# Substitutions in a nanobody against pyridoxamine 5'-phosphate oxidase

The target was pyridoxamine 5'-phosphate oxidase from Streptomyces: MSDLVNEPGPAVRLRLAEEKNVWLCTVRPDGSAHVTPVWFVYQNSRWWIGSDQSSVKVRNIRKEPRVSLALEDGRFPVVAEGDALLIRDGFPREVVTAFEHKYGWDVSAPTRPGSKRVLLEVHVRRWLLAGTAQ

The starting nanobody, numbered sequentially rather than by an antibody scheme, was: QLQLVESGGGLVQAGGSLRLSCTASGFSFTMGWFRQGPGKEREFVASIYLMIGVTYYADSVKGRFTISRDNAKNTLYLQMNSLKSEDTAVYYCAASKNATILILEDVDYWGKGTRVTVSS

The two are predicted to dock like this:
Amino acid sequence: MSDLVNEPGPAVRLRLAEEKNVWLCTVRPDGSAHVTPVWFVYQNSRWWIGSDQSSVKVRNIRKEPRVSLALEDGRFPVVAEGDALLIRDGFPREVVTAFEHKYGWDVSAPTRPGSKRVLLEVHVRRWLLAGTAQ
Amino acid sequence: QLQLVESGGGLVQAGGSLRLSCTASGFSFTMGWFRQGPGKEREFVASIYLMIGVTYYADSVKGRFTISRDNAKNTLYLQMNSLKSEDTAVYYCAASKNATILILEDVDYWGKGTRVTVSS
Repeated sequence: MSDLVNEPGPAVRLRLAEEKNVWLCTVRPDGSAHVTPVWFVYQNSRWWIGSDQSSVKVRNIRKEPRVSLALEDGRFPVVAEGDALLIRDGFPREVVTAFEHKYGWDVSAPTRPGSKRVLLEVHVRRWLLAGTAQ
Repeated sequence: QLQLVESGGGLVQAGGSLRLSCTASGFSFTMGWFRQGPGKEREFVASIYLMIGVTYYADSVKGRFTISRDNAKNTLYLQMNSLKSEDTAVYYCAASKNATILILEDVDYWGKGTRVTVSS
């Protein structure tokens, strides 16, 4: 069976451009869930998320790259399931520019001396756009 | 311990084609190819995230080289077309335990390398 991932429609793309936060779900080594809010840009059909290399979410992704992302408003859900790949060097220029435009923030800059950044490149397997919080 | 065995190197004329193979003894999320030309540092060529087939290429090889996999044989291929003299190098198969866009720091396992020589 071939599962082709379609781009989200214009309304969803507008929310991805304007909404500031997404909840990122990763899987811990013991199989339990970890959920944390992160900044993101959606560009080139990918979610892009900056993180500290030593963070819980990055440690989780190393062992299990499948993740879920959910925007905040459950009345109009935007959920993506996909695989997060780690970029430790050579952050794409257009992604760095998009973070600067959206947040006024250099996604590649260390948050403290000696820390290292990674960029998560999330490839969507499935969009879950139906349903409403009840 | 993952072992990587390359094959398919050789001598080829400019404009020609060659296919490299790399057989892995076990699982990794990411495999790829690096190369080291005479007097140069080892450089990235191409990689593939094996779970869903996402590929990445160095700018110098885009459109000419294709990385692919045969999961049943646990084998990685690099199809090299339109070869140029600057493609002359030892080509190394590489693997990472992580889901990554493969850079030198991410490589956990290296093959011994296979030599490719492109003559004018």

All structures and changes in binding described here were predicted by computation rather than measured.

1. The first variant carried V54Q, replacing a binder valine that rested against the target's H123. The substitution was predicted to be very harmful. The variant could not be placed on the target with confidence, so its contacts were unknown. A longer, polar glutamine may have been a poor substitute for a compact hydrophobic group beside the histidine ring.

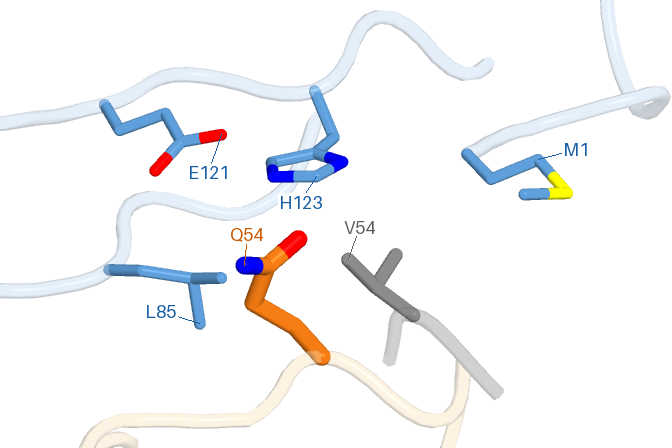
V54Q with target residues L85, E121 and H123, showing the old side chain in gray, the new one in orange and the target's residues in blue. Here and below, any dashes link polar atoms that lie close in one sampled model; the text follows the consensus of the predictions, so the two can differ.

2. N98D changed an asparagine of the starting design that lay against the target's R62. This was predicted to be helpful, and the variant became the best design so far. D98 kept the contact and added salt bridges to target residues R62 and R88. Aspartate has nearly the shape of asparagine, so the gain probably came from placing a negative charge near these arginines.

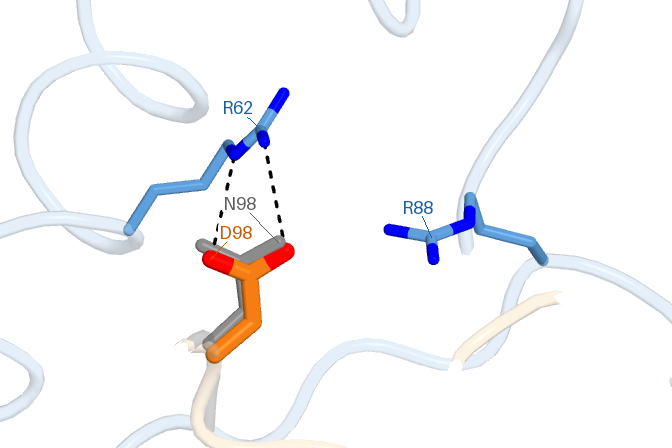
N98D with the target's R62 and R88.

3. With D98 carried forward, V54S altered the valine next to the target's H123. The prediction was that this would be very harmful, and no reliable binding arrangement emerged. Since small serine fared badly as well as long glutamine, loss of the valine's hydrophobic surface seemed a likelier cause than crowding alone.

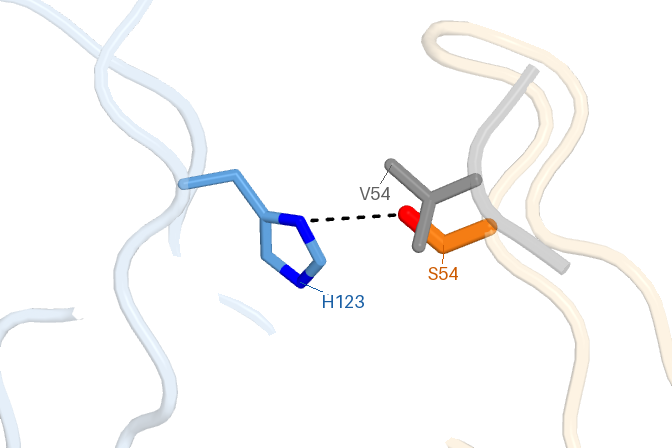
V54S beside the target's H123.

4. The next variant combined F29Y/S96A/A99P. Binder residues F29 and A99 both touched the target's P65, A99 also shared a backbone hydrogen bond with its L86, and S96 had no lasting target contact. Predicted to be very helpful, the combination became the best design so far. Y29 stayed against P65 and hydrogen-bonded to the backbone of the target's K63, while A96 made no steady contact. P99 kept the alanine's interactions and also reached target residues I61 and R62. The tyrosine hydroxyl and a snug, loop-stiffening proline ring could both have contributed, but no substitution was tested alone.

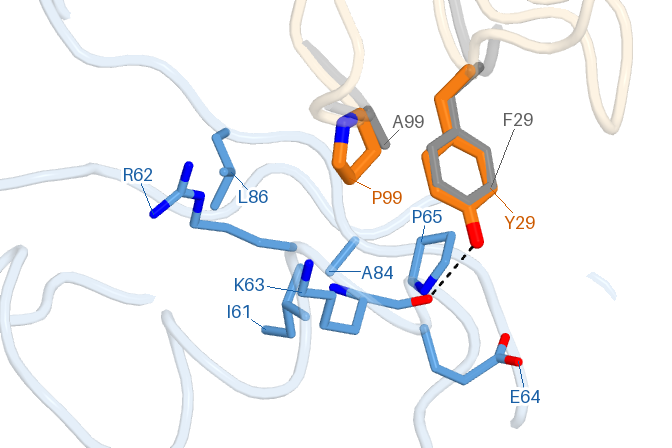
A99P and F29Y with target residues I61, R62, K63, P65 and L86.

5. V54T/P99L/T100M changed the valine beside the target's H123, the proline nestled against its I61, R62 and P65, and a threonine that only grazed its L86. Together they were predicted to be very harmful. The modelled complex was too uncertain to interpret. Threonine made position 54 more polar, and leucine may have fitted poorly in the proline's place, although the loss could not be assigned to any one change.

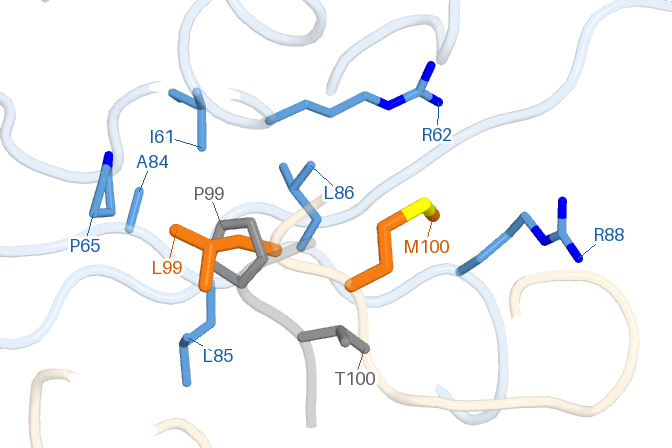
P99L and T100M with the target's I61, R62, P65, L86 and R88.

6. In Y29R/G53Y/D98W, the outgoing tyrosine had contacted the target's K63 and P65, the glycine had no steady partner, and the aspartate had paired with the target's R62 and R88. This variant was predicted to be strongly harmful. R29 preserved the tyrosine's contacts, and Y53 found no partner. W98 lay against R62, L86 and R88 of the target without salt bridges. Elsewhere, binder I52 gained contact with target H123 and R125, while binder Y49 lost P65. Removing the negative charge plausibly accounted for part of the loss.

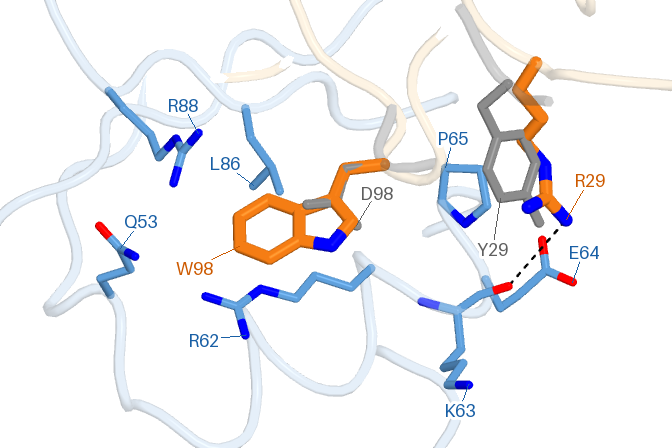
Y29R and D98W with target residues R62, K63, P65, L86 and R88.

7. D98T replaced only the aspartate that formed salt bridges with the target's R62 and R88. It was predicted to be harmful. Threonine still touched R62 but, being neutral, could not form an ion pair with either arginine. This supported the inference that charge mattered at binder position 98.

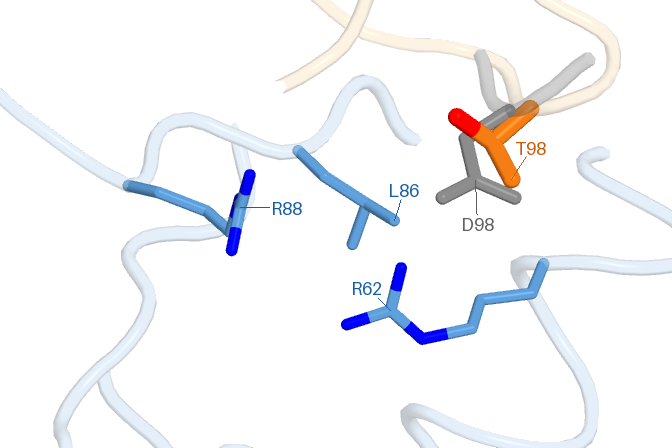
D98T with the target's R62, L86 and R88.

8. Y29V/Y49L/I52R involved a broad patch of the binder. Y29 had contacted the target's K63 and P65; Y49 had lain across its P65, D83 and L85, with a hydrogen bond to D83; and I52 had also touched D83. The set was predicted to be very harmful and yielded no dependable complex. Valine and leucine lack tyrosine's ring and hydroxyl, which may have cost both packing and hydrogen bonds. The arginine's own effect could not be separated out.

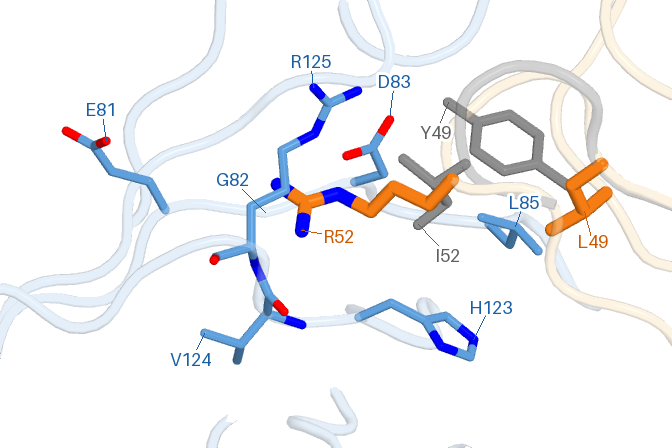
I52R and Y49L, laid onto the earlier design's pose, with target residues E81, D83, L85, H123 and R125.

9. G53Y, this time alone, added a side chain where the binder had no persistent target contact. The effect was predicted to be harmful. Y53 did not engage the target either, but binder I52 gained contact with target H123, and binder Y56 no longer packed against target E121. Glycine permits backbone angles that other residues resist, so replacing it may have shifted the loop and its neighbors.

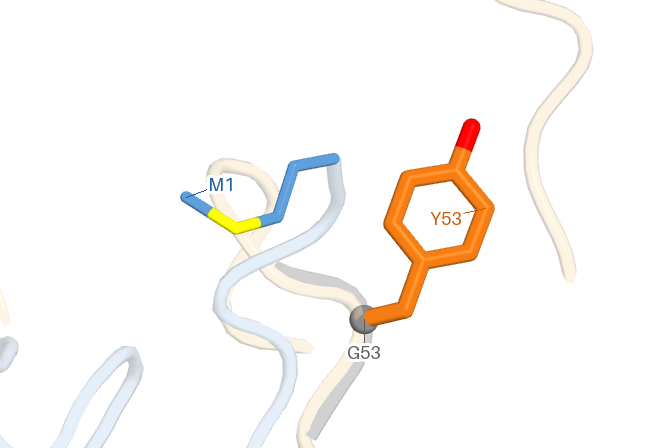
G53Y with the target's M1.

10. P99F exchanged the proline that touched target residues I61, R62 and P65 and bonded through its backbone to L86. Phenylalanine was predicted to be highly harmful here. The binder's position on the target became uncertain. The large ring may not have fitted where the two backbones approached closely, and the loop would also have lost proline's restraint.

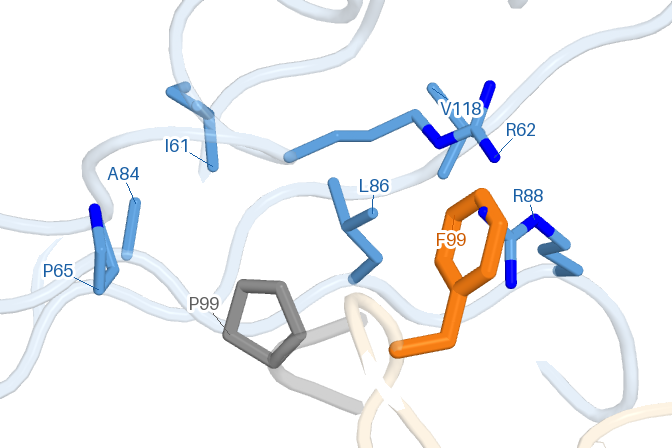
P99F, superimposed on the earlier design's pose, with the target's I61, R62, P65, A84 and L86.

11. I52T/G53L/I101V altered the isoleucine against the target's D83, the adjacent glycine, and the isoleucine against the target's I87. In combination they were predicted to be very harmful. T52 touched target H123 instead of D83, and L53 had no regular contact. V101 met the target's L85 and I87 and made a backbone hydrogen bond with its L86. Binder Y49 lost its hydrogen bond to D83, and binder Y56 its packing against target E121. A disturbance around positions 52 and 53 could have explained those losses.

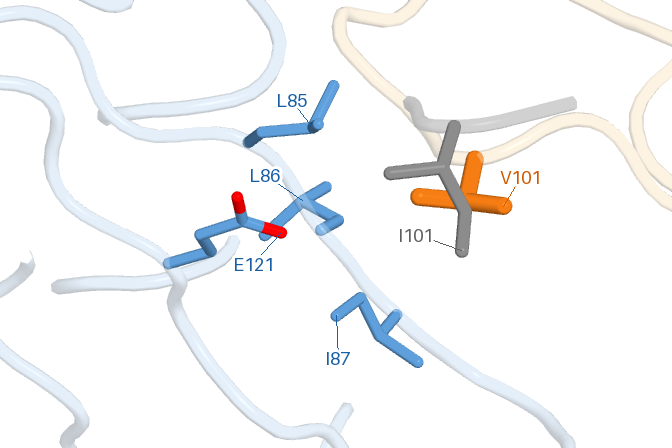
I101V with target residues L85, L86, I87 and E121.

12. D98P put proline in place of the aspartate paired with the target's R62 and R88. This substitution was predicted to be harmful. P98 remained against R62 and binder I52 picked up target H123, but the salt bridges disappeared. As with threonine, the missing charge was the simplest explanation.

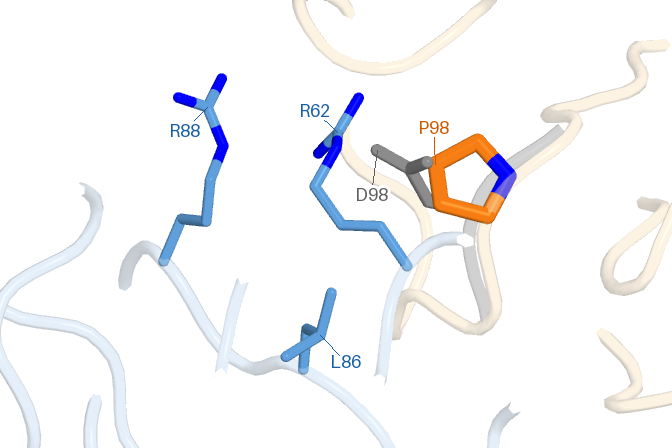
D98P with the target's R62, L86 and R88.

13. Y56F/D98W/I101Y came next. Binder Y56 had rested against the target's L85 and E121 and hydrogen-bonded to its E121 and H123; D98 had paired with its R62 and R88; and I101 had touched its I87. The result was predicted to be very harmful. F56 retained only L85, and W98 only R62. Y101 reached L85, I87 and E121, with a hydrogen bond to E121. These new contacts apparently could not offset the lost hydroxyl and charge, though the larger residue at 101 may have carried its own cost.

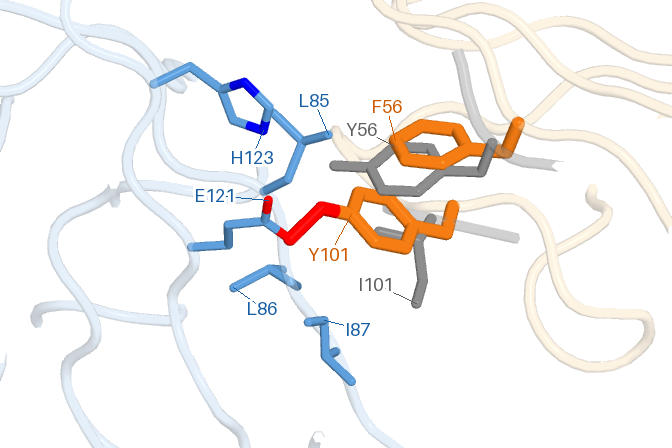
I101Y and Y56F with target residues L85, I87, E121 and H123.

14. P99V placed valine at the binder position lying against the target's I61, R62 and P65 and bonded to the backbone of its L86. It was predicted to be very harmful, and no trustworthy placement was found. Variants with leucine, phenylalanine and valine here had now all behaved this way, whereas alanine and proline had been accommodated. The site probably had little room for a branched or bulky side chain.

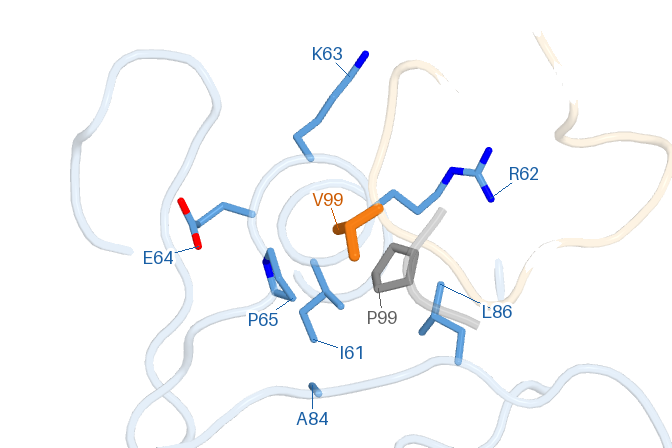
P99V with the target's I61, R62, P65 and L86.

15. I101V alone shortened by one carbon the binder side chain touching the target's I87. The change was predicted to be helpful, making this the best design so far. V101 kept I87, added target L85 and formed the backbone hydrogen bond with target L86 that I101 had made in the starting design. Binder D98 also came into contact with L86. The smaller side chain may have let the loop settle closer to the target's strand. In hindsight, the loss in variant 11 probably arose from its other substitutions.

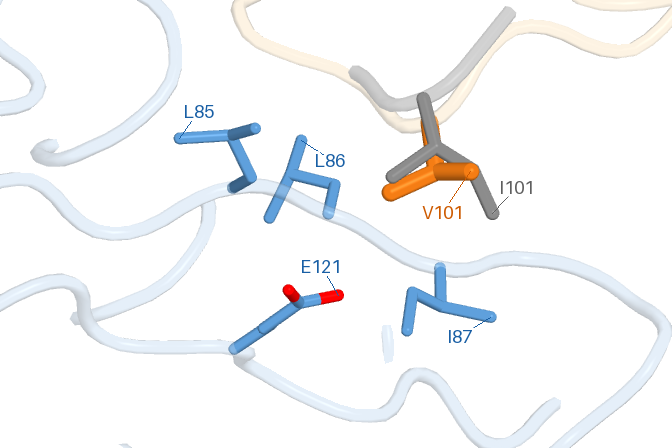
I101V beside the target's L85, L86, I87 and E121.

16. Y29R/V101I/D106M was made from that design. Y29 had contacted the target's K63 and P65, V101 had lain along its strand from L85 to I87, and D106 had formed a salt bridge with its R88. These substitutions were predicted to be strongly harmful. R29 kept P65 and the hydrogen bond to K63 but no longer packed against K63. I101 touched only I87, and M106 met R88 without an ion pair. Undoing the valine substitution and removing a negative charge probably both contributed.

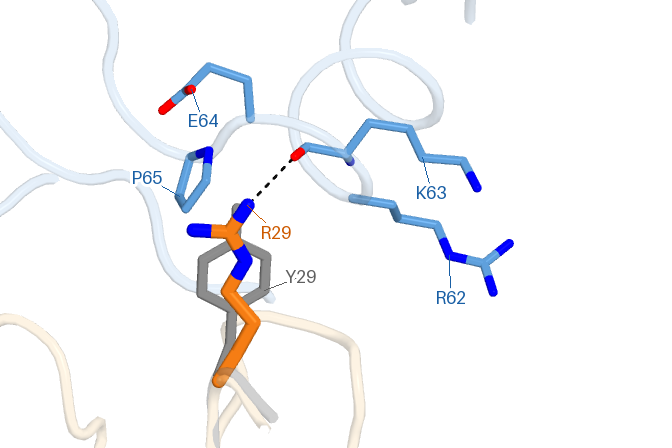
Y29R with target residues R62, K63, E64 and P65.

17. Y29Q/Y49N/I103D replaced the tyrosine at the target's K63 and P65, the tyrosine spanning its P65, D83 and L85, and an isoleucine that brushed its R88 and D89. The variant was predicted to be very harmful. With no convincing complex, contacts could not explain the result. Loss of the aromatic surfaces was a plausible cause, as in variant 8, while the role of the new aspartate remained unclear.

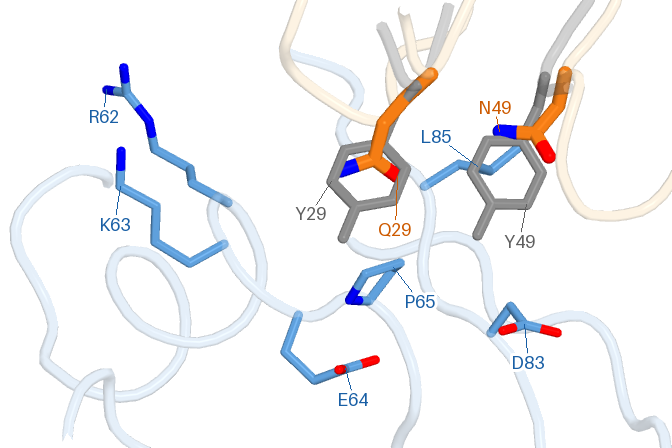
Y29Q and Y49N with the target's K63, P65, D83 and L85.

The best design overall was variant 15, which carried F29Y/S96A/N98D/A99P/I101V and was predicted to bind far better than the starting nanobody.

Its sequence was: QLQLVESGGGLVQAGGSLRLSCTASGFSYTMGWFRQGPGKEREFVASIYLMIGVTYYADSVKGRFTISRDNAKNTLYLQMNSLKSEDTAVYYCAAAKDPTVLILEDVDYWGKGTRVTVSS

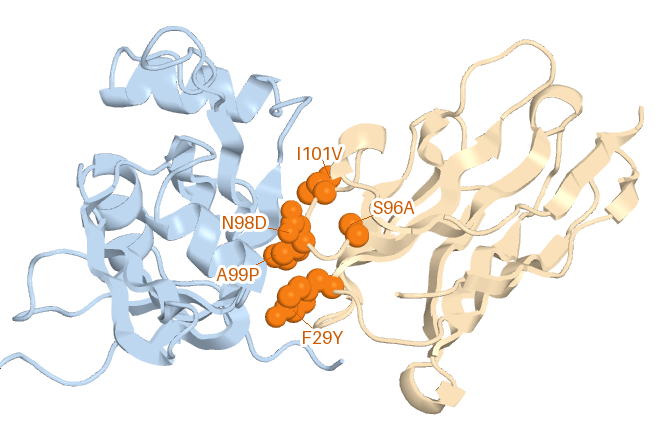
The final complex, with the target in pale blue, the binder in pale orange and the side chains that differ from the start as orange spheres.

For this target, the predictions favored a binder loop lying close along the target's strand from L85 to I87, with binder residues 99 to 101 hydrogen-bonded to the backbone of L86. Compact side chains suited this loop: proline at 99, against the target's I61, R62 and P65, and valine rather than isoleucine at 101. The target's R62 and R88 favored a negative charge at binder position 98, and R88 probably favored one at 106 as well.

The rest of the modelled interface relied on tyrosines and hydrophobic packing. Binder Y29, Y49 and Y56 each combined ring contacts with hydrogen bonding, respectively to the target's K63 backbone, its D83, and its E121 and H123, although these tyrosines were only ever changed alongside other residues. Binder I52 and V54 lay against H123, with glycine preferred between them.

The predictions argued against polar residues at binder position 54, bulk at 53, neutral residues at 98, and branched or large side chains at 99. They also suggested that extra contacts elsewhere were a poor trade for the salt bridges and tyrosine hydrogen bonds.